Biochemist: The target is an Asp23/Gls24 family envelope stress response protein from Eubacteriales.

Target sequence: MDVSAQSKSGRLNISEAVIGRIAQLVVRDVEGVYSMAPSPSRMRDIVLRSQRNRSILTRMNAGVAELDIYVKIKQGYRIKTVAEEIQNYVKEAVQNMTSIAVSKVNVYVQDVCVGKE

Starting binder: QRRPRRKYLVIFRQNENGDIVIVEIPLARARRMYDDLEDFDEGMFGVGVFPMDPEDEEGLEEVERYRRRFRRRPRRNAWELLLALLQ

A model of the two together, with the target as the first chain:
């Protein structure tokens, strides 16, 4: 069974890894995002092996996805606004590309950074 | 003066869809960012300052325990508490 998203039983396990990849690409396109940020070490201990990219943790709950996304924001941007854009863009992209519903996208802002440029 | 760990501002805010934004940034940096935090006055249900080290799992566990005690409803004085913590 491809629960870890590295298996080949079809879309079930691919969906977690694919969801994470889609979310990462979308997050980088949101205005105001400085970079992805690592999730806490404690979360790494309890997350499936396939989710060790550290910045996006995906959980499947009854076929519906829940995501935790860790980011750093550019200084000078409204943090709530950027976080809400992330939430909306990720939900839309994942649902459109995978047809998997996303019930929750939690955004963890780990720092606010001055851009070099 | 001896500093065991940096202090972090931690904010928990829930939007209308039930999604949560969590801010965990160094307190010293947060004090320079009032405008970046101004729009959090709606939906905040937790605001606090914690001694934290990203490499120290004990500090991260403290924040997680604090998070689990939060109610999922806006706190009436959360913005004023945030301002007091930022000084």
């Amino acid at each position: 069974m491809d629960v870890s998203a590295q298996s080949k039983s079809g879309r079930l396990n691919i969906s977690e890894a694919v969801i994470g990849r889609i979310a990462q690409l979308v997050v980088r396109d949101v205005e105001g995002v400085y970079s992805m940020a690592p999730s806490p070490s404690r979360m790494r201990d309890i997350v499936l092996r396939s989710q060790r990219n550290r910045s996006i943790l995906t959980r499947m709950n009854a076929g519906v996805a829940e995501l935790d996304i860790y980011v750093k924001i550019k200084q000078g941007y409204r943090i709530k606004t950027v976080a809400e854009e992330i939430q909306n863009y990720v939900k839309e992209a994942v649902q459109n590309m995978t047809s998997i519903a996303v019930s929750k996208v939690n955004v963890y802002v780990q720092d606010v950074c001055v851009g070099k440029e | 003066q001896r500093r065991p760990r940096r202090k972090y501002l931690v904010i928990f805010r829930q939007n209308e869809n039930g999604d949560i934004v969590i801010v965990e940034i160094p307190l010293a940096r947060a004090r320079r960012m009032y405008d970046d935090l101004e729009d959090f006055d709606e939906g905040m249900f937790g605001v606090g300052v914690f001694p934290m080290d990203p490499e120290d799992e004990e500090g991260l566990e403290e924040v997680e325990r604090y998070r689990r005690r939060f109610r999922r409803r806006p706190r009436r004085n959360a913005w004023e508490l945030l301002l007091a913590l930022l000084q």

Structural biologist: All structures and binding outcomes here are predictions from modeled complexes, not measurements.

Biochemist: The first trial is R13E/F40N/R68E. Binder Arg13 lies against target Lys80 and salt-bridges Glu84, binder Phe40 packs against target Ile79 and Lys80, and binder Arg68 has no steady partner. Does binding get worse or better?

Structural biologist: Worse, most likely, so the starting design remains the reference. No reliable pose emerges. Losing the aromatic ring or facing target Glu84 with another acid could each cost something.

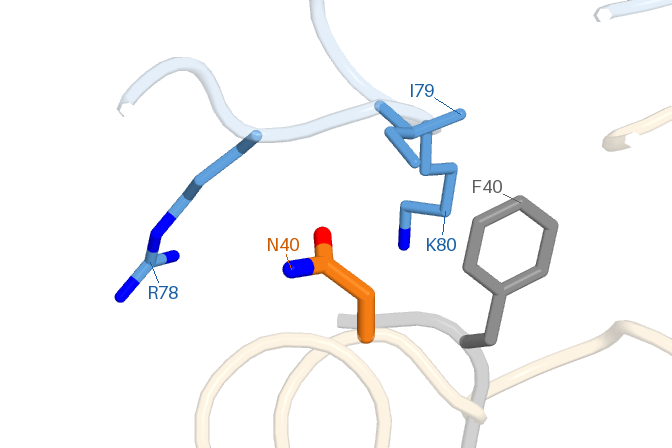
F40N, overlaid on the earlier pose near target Ile79 and Lys80, with the old side chain gray, the new orange and target residues blue. Dashes in these pictures mark polar contacts in a single prediction; a bond that most other predictions lack is treated as absent in the text.

Biochemist: In E24N/D36L, binder Glu24 pairs backbones with target Val109 and hydrogen-bonds to Gln110. Binder Asp36, in a loop, bonds to the target backbone at Gly76 and Ile79. Would this hurt the grip?

Structural biologist: No, predicted binding holds steady, and the reference stays. Binder Asn24 keeps target Gln110 but loses the Val109 pairing, while binder Leu36 packs against target Gly76 and Ile79. The pose shifts, trading binder Asp19's salt bridge with target Lys91 for contacts from binder Asn17, so gains and losses may cancel.

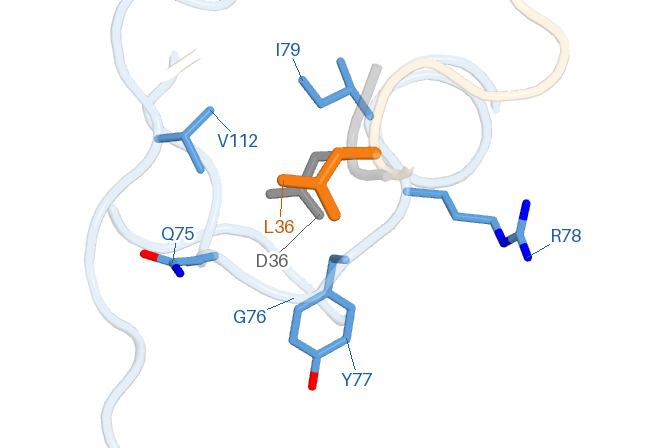
D36L beside target Gly76, Ile79 and Val112.

Biochemist: Does D19K/R29M/R67K give better affinity than the reference? Binder Asp19 and Arg29 form salt bridges with target Lys91 and Asp111 respectively, and binder Arg67 has no lasting contact.

Structural biologist: No, far poorer predicted affinity, with no dependable pose. Plausibly, removing both salt bridges and pointing a lysine toward target Lys91 spoils the charge match.

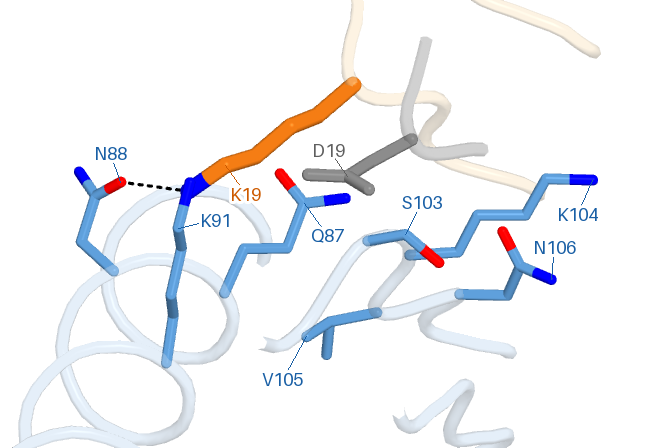
D19K near target Gln87, Lys91 and Val105.

Biochemist: Binder Val23, on the second strand, rests against target Val109, and binder Glu57 grazes target Arg42. Up, down or flat after V23R/E57R?

Structural biologist: Sharply down in the prediction, and the placement is uncertain. A long, charged arginine probably suits the greasy spot at target Val109 poorly, and the other arginine might repel target Arg42.

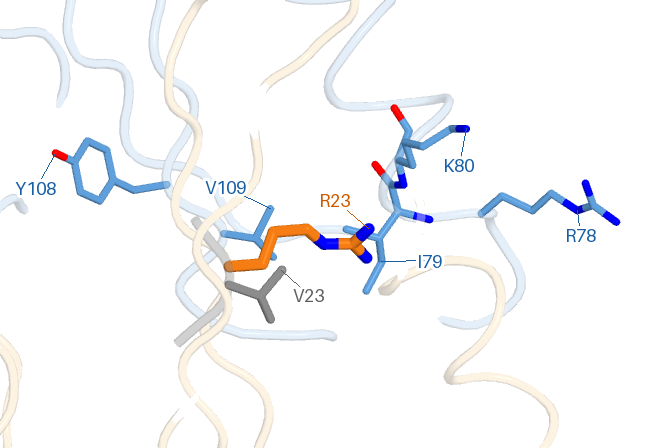
V23R, overlaid on the earlier pose near target Ile79 and Val109.

Biochemist: Where does D36L alone land relative to the reference? Again, binder Asp36 bonds to the backbone of target Gly76 and Ile79, and packs against the latter.

Structural biologist: Above it, as modeled, and it becomes the reference. Binder Leu36 nestles against target Gly76, Ile79 and Val112. That largely nonpolar patch apparently prefers hydrocarbon to a carboxylate, even though binder Val23 and Leu37 lose some packing.

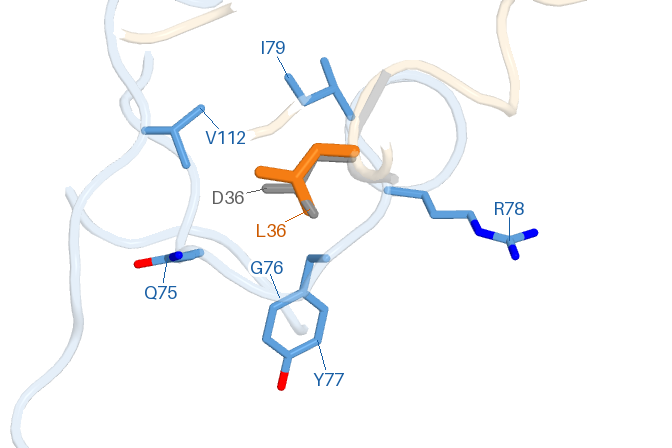
D36L among target Gly76, Ile79 and Val112.

Biochemist: Binder Ile25 now just brushes target Val109, Gln110 and Asp111, and binder Glu57 has no steady partner. Is complex formation favored or disfavored by I25Q/E57V?

Structural biologist: Disfavored, by prediction, and the model settles on no clear pose. Isoleucine may support the binder's strand better than polar glutamine, but such faint contacts explain little.

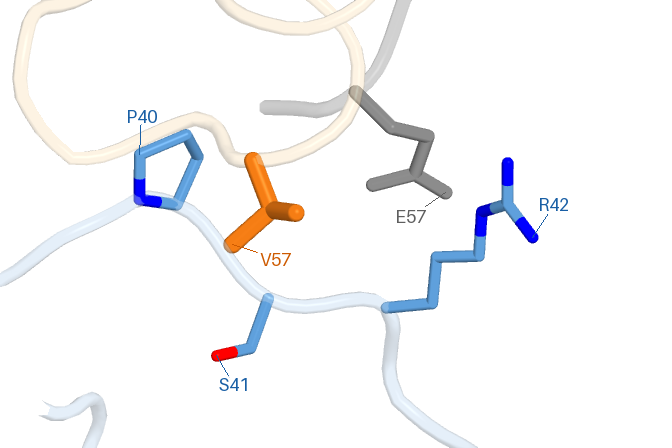
E57V near target Pro40, Ser41 and Arg42.

Biochemist: Take E24P/L36H/D39W. Binder Glu24 bonds to target Val109 and Gln110, binder Leu36 covers the nonpolar patch, and binder Asp39 lies against target Arg78 and Lys80. Worse or better?

Structural biologist: Much worse, most likely, without a trustworthy pose. Proline lacks the backbone NH used in strand pairing, histidine is more polar than leucine, and tryptophan removes an acid beside two basic target residues. Any of these could contribute.

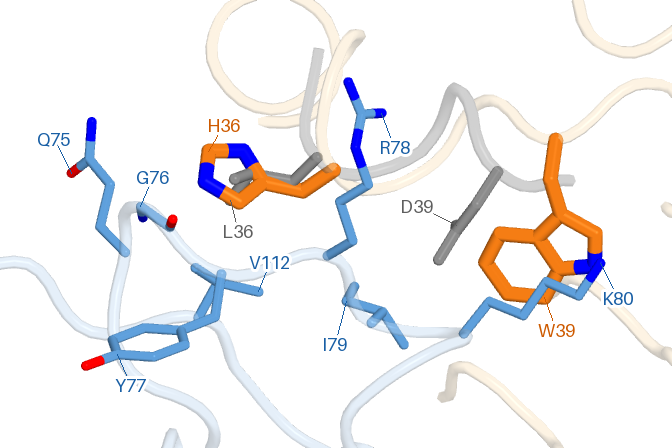
L36H and D39W near target Arg78, Ile79, Lys80 and Val112.

Biochemist: Would I22F/I25K hurt the grip? Binder Ile22 pairs backbones with target Val107 and Val109 and leans on Tyr108, while binder Ile25 lightly touches target Val109 through Asp111.

Structural biologist: Yes, it should weaken binding greatly, and no convincing pose remains. Phenylalanine may crowd target Tyr108, or the binder's strand may miss its two isoleucines, whose branched side chains favor an extended backbone.

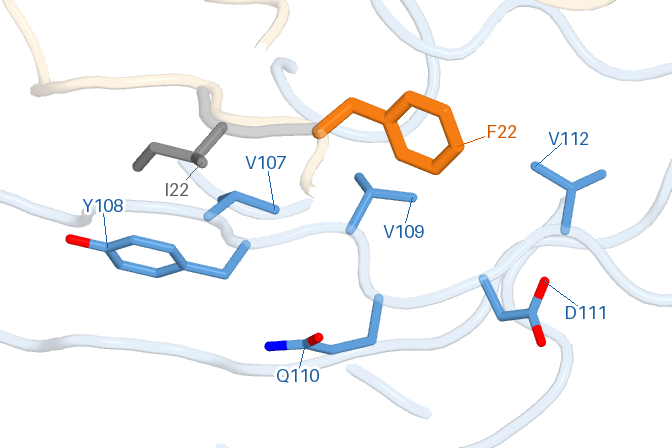
I22F beside target Val107, Tyr108 and Val109.

Biochemist: In G18L/D19K/E57Q, binder Gly18 and Glu57 lack steady contacts, while binder Asp19 engages target Gln87, Lys91 and Val105. Does affinity improve?

Structural biologist: No, computed affinity is far poorer, and the pose is unresolved. Lysine again replaces the acid facing target Lys91, which suggests repulsion, though losing glycine could also strain the turn into the binder's strand.

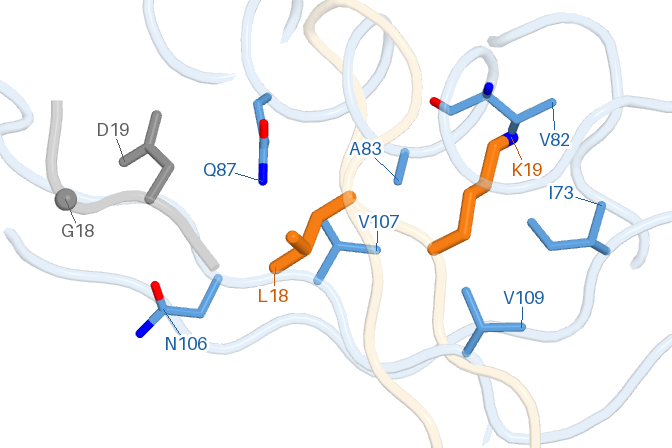
D19K and G18L, overlaid on the earlier pose near target Gln87, Asn106 and Val107.

Biochemist: I25V alone shortens binder Ile25, which skims target Val109, Gln110 and Asp111. Up, down or flat?

Structural biologist: Far down, as predicted, with no reliable pose. The light contacts don't explain so large a cost for one methyl group. Valine keeps the branching and hydrophobicity, so isoleucine's exact size and shape may matter.

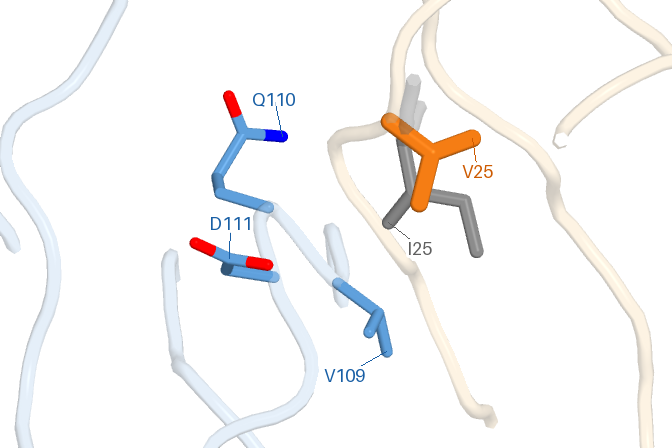
I25V, overlaid on the earlier pose beside target Val109, Gln110 and Asp111.

Biochemist: Where does G18A/E55D land? Binder Gly18 has no regular partner, and binder Glu55, in a loop, grazes target Ser41.

Structural biologist: Far below the reference in the modeling, with the placement in doubt. Contacts offer no explanation. Both variants replacing binder Gly18 fare badly, perhaps because that spot needs glycine's backbone freedom, but neither isolates it.

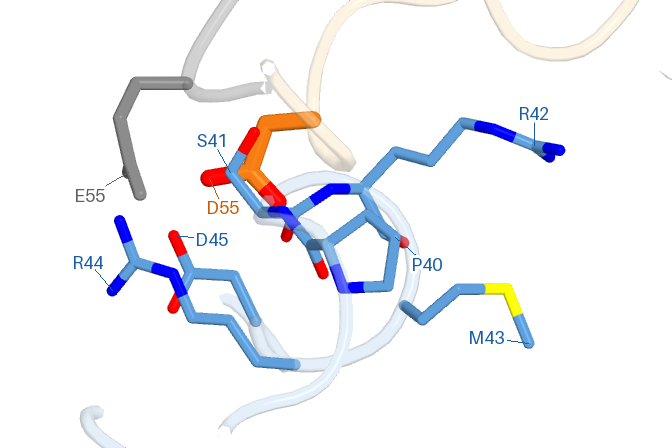
E55D, overlaid on the earlier pose near target Ser41 and Arg42.

Biochemist: Is the complex favored by R13L/I20T/E38R? Binder Arg13 sits against the like-charged target Lys80, binder Ile20 bonds through its backbone to target Gln87 and Val107, and binder Glu38 has no stable contact.

Structural biologist: Neither favored nor disfavored in the prediction, so the reference stands. Binder Leu13 loses contact, Thr20 keeps only the pairing with target Val107, and binder Arg38's backbone bonds to target Arg78. Relief of repulsion may offset lost packing on target Lys80.

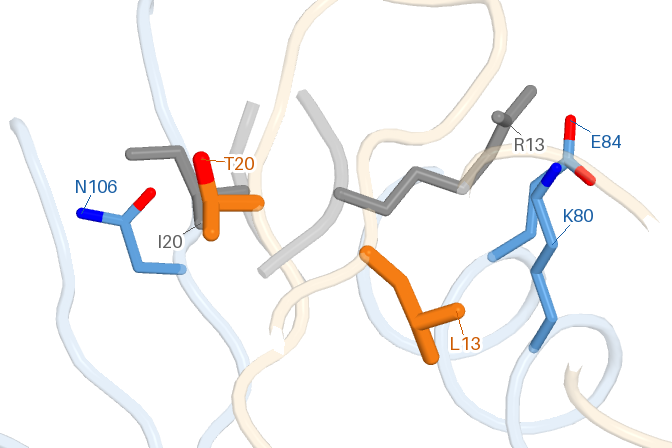
I20T and R13L near target Lys80, Glu84 and Asn106.

Biochemist: Then I20E/R29K. Binder Ile20 makes those backbone bonds to target Gln87 and Val107, and binder Arg29, in the first helix, salt-bridges target Asp111. Worse or better?

Structural biologist: Better, most likely, and this becomes the reference. Binder Glu20 keeps its bonds and adds packing and a backbone bond with target Asn106. Binder Lys29 retains the salt bridge and reaches target Val112's backbone, while binder Glu38 gains a salt bridge with target Arg78. The richer polar network probably helps, though the mutations' shares are unknown.

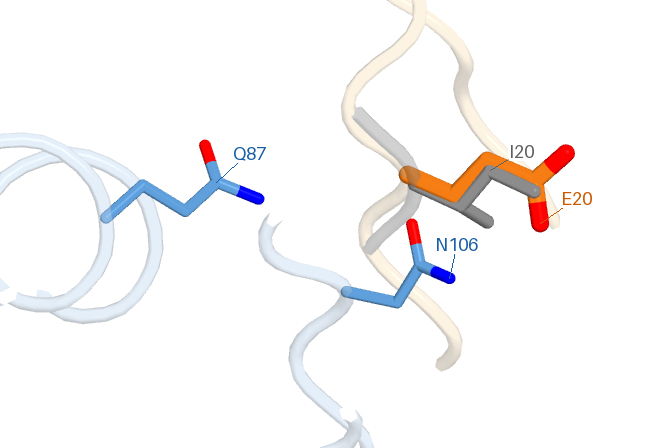
I20E beside target Gln87 and Asn106.

Biochemist: Would D19Y/E38G hurt the grip? Binder Asp19 and Glu38 pair with target Lys91 and Arg78 respectively.

Structural biologist: Yes, it is expected to weaken binding severely, leaving no credible pose. Neither replacement carries a charge, so losing both salt bridges is the likeliest cause.

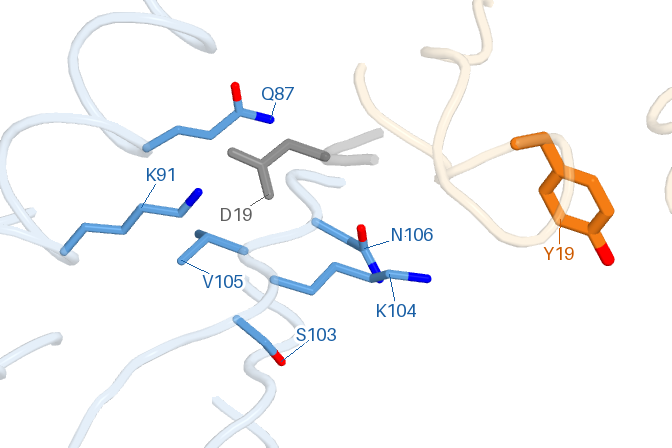
D19Y, overlaid on the earlier pose near target Gln87, Lys91 and Val105.

Biochemist: Does L36W give better affinity? Binder Leu36 now touches target Gly76, Tyr77, Ile79 and Val112.

Structural biologist: No, about equal predicted affinity, so leucine stays. Binder Trp36 still covers target Ile79 and Val112, but binder Asp39 loses its bonds to target Thr81, and binder Phe40 leaves target Lys80. The patch seems to accept a larger hydrophobe without rewarding it.

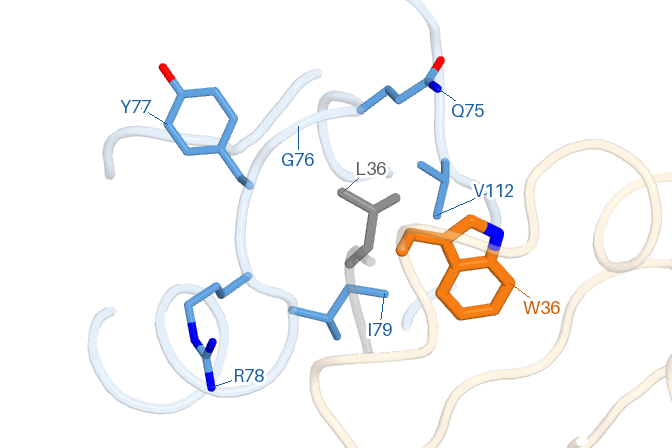
L36W beside target Ile79 and Val112.

Biochemist: Up, down or flat after E24N/F70S? Binder Glu24 bonds to target Val109 and Gln110, and binder Phe70, in the second helix, has no steady target contact.

Structural biologist: Up, by prediction, making this the reference. Binder Asn24 keeps just the backbone pairing with target Val109, and binder Ser70 finds no partner. Binder Arg13 and Asp39 gain salt bridges with target Glu84 and Arg78, and binder Val23 meets target Ile79, though binder Leu36 loses some packing. The benefit looks indirect, and E24N brought no gain in its earlier pairing.

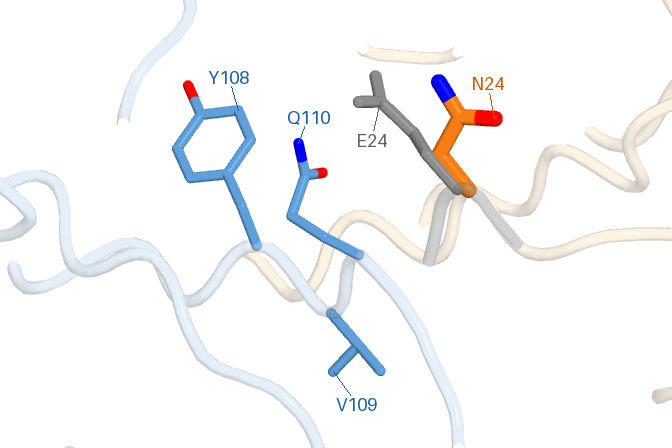
E24N beside target Tyr108, Val109 and Gln110.

Biochemist: Where does Y8R/V21I/L37F land? Binder Tyr8, on the first strand, has no persistent contact, binder Val21 packs against target Ala83, and binder Leu37 grazes target Ile79.

Structural biologist: Above the reference, as computed, so it takes over. Binder Arg8 hydrogen-bonds to target Gln110's backbone, and binder Ile21, Phe37 and Ile25 pack against target Ala83, Ile79 and Gln110 respectively. Fuller packing and the new bond plausibly help together.

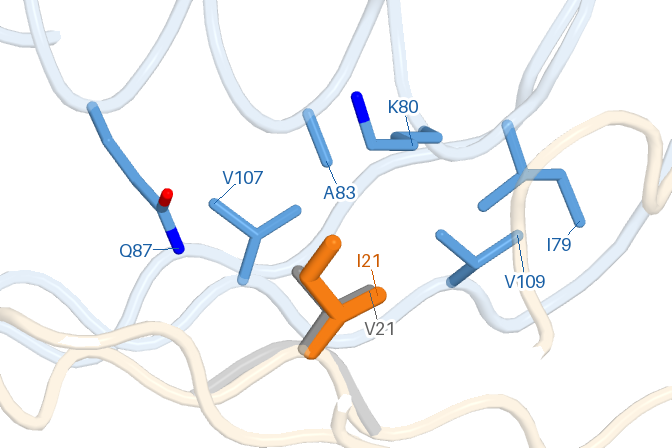
V21I near target Ile79, Ala83 and Val107.

Biochemist: Which design is best overall?

Structural biologist: That one, carrying Y8R/I20E/V21I/E24N/R29K/D36L/L37F/F70S. It is predicted to bind far better than the start, with a confidently modeled interface.

Final binder: QRRPRRKRLVIFRQNENGDEIIVNIPLAKARRMYDLFEDFDEGMFGVGVFPMDPEDEEGLEEVERYRRRSRRRPRRNAWELLLALLQ

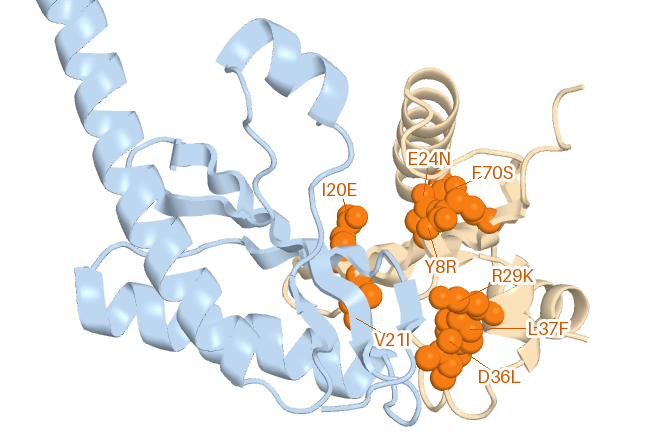
The whole final complex, target pale blue and binder pale orange, with side chains that differ from the start as orange spheres.

Biochemist: What does this target want from a binder?

Structural biologist: The predictions favor a strand, binder positions 20 to 24, pairing backbones with target Val107 and Val109. Positions 20 and 24 accept polar side chains, while 21, 22 and 23 carry branched hydrophobes against target Ala83, Tyr108 and Ile79, and 25 does best as isoleucine. Binder loop positions 36, 37 and 40 suit leucine or aromatic residues over target Ile79, with 36 also reaching target Val112.

Around that core, they favor acids at binder 19 and 38 facing target Lys91 and Arg78, and a base at binder 29 facing target Asp111. They argue against shortening binder Ile25, putting proline in the pairing strand or arginine at binder 23, and replacing binder Gly18 or Asp19, although only the Ile25 warning rests on an isolated mutation.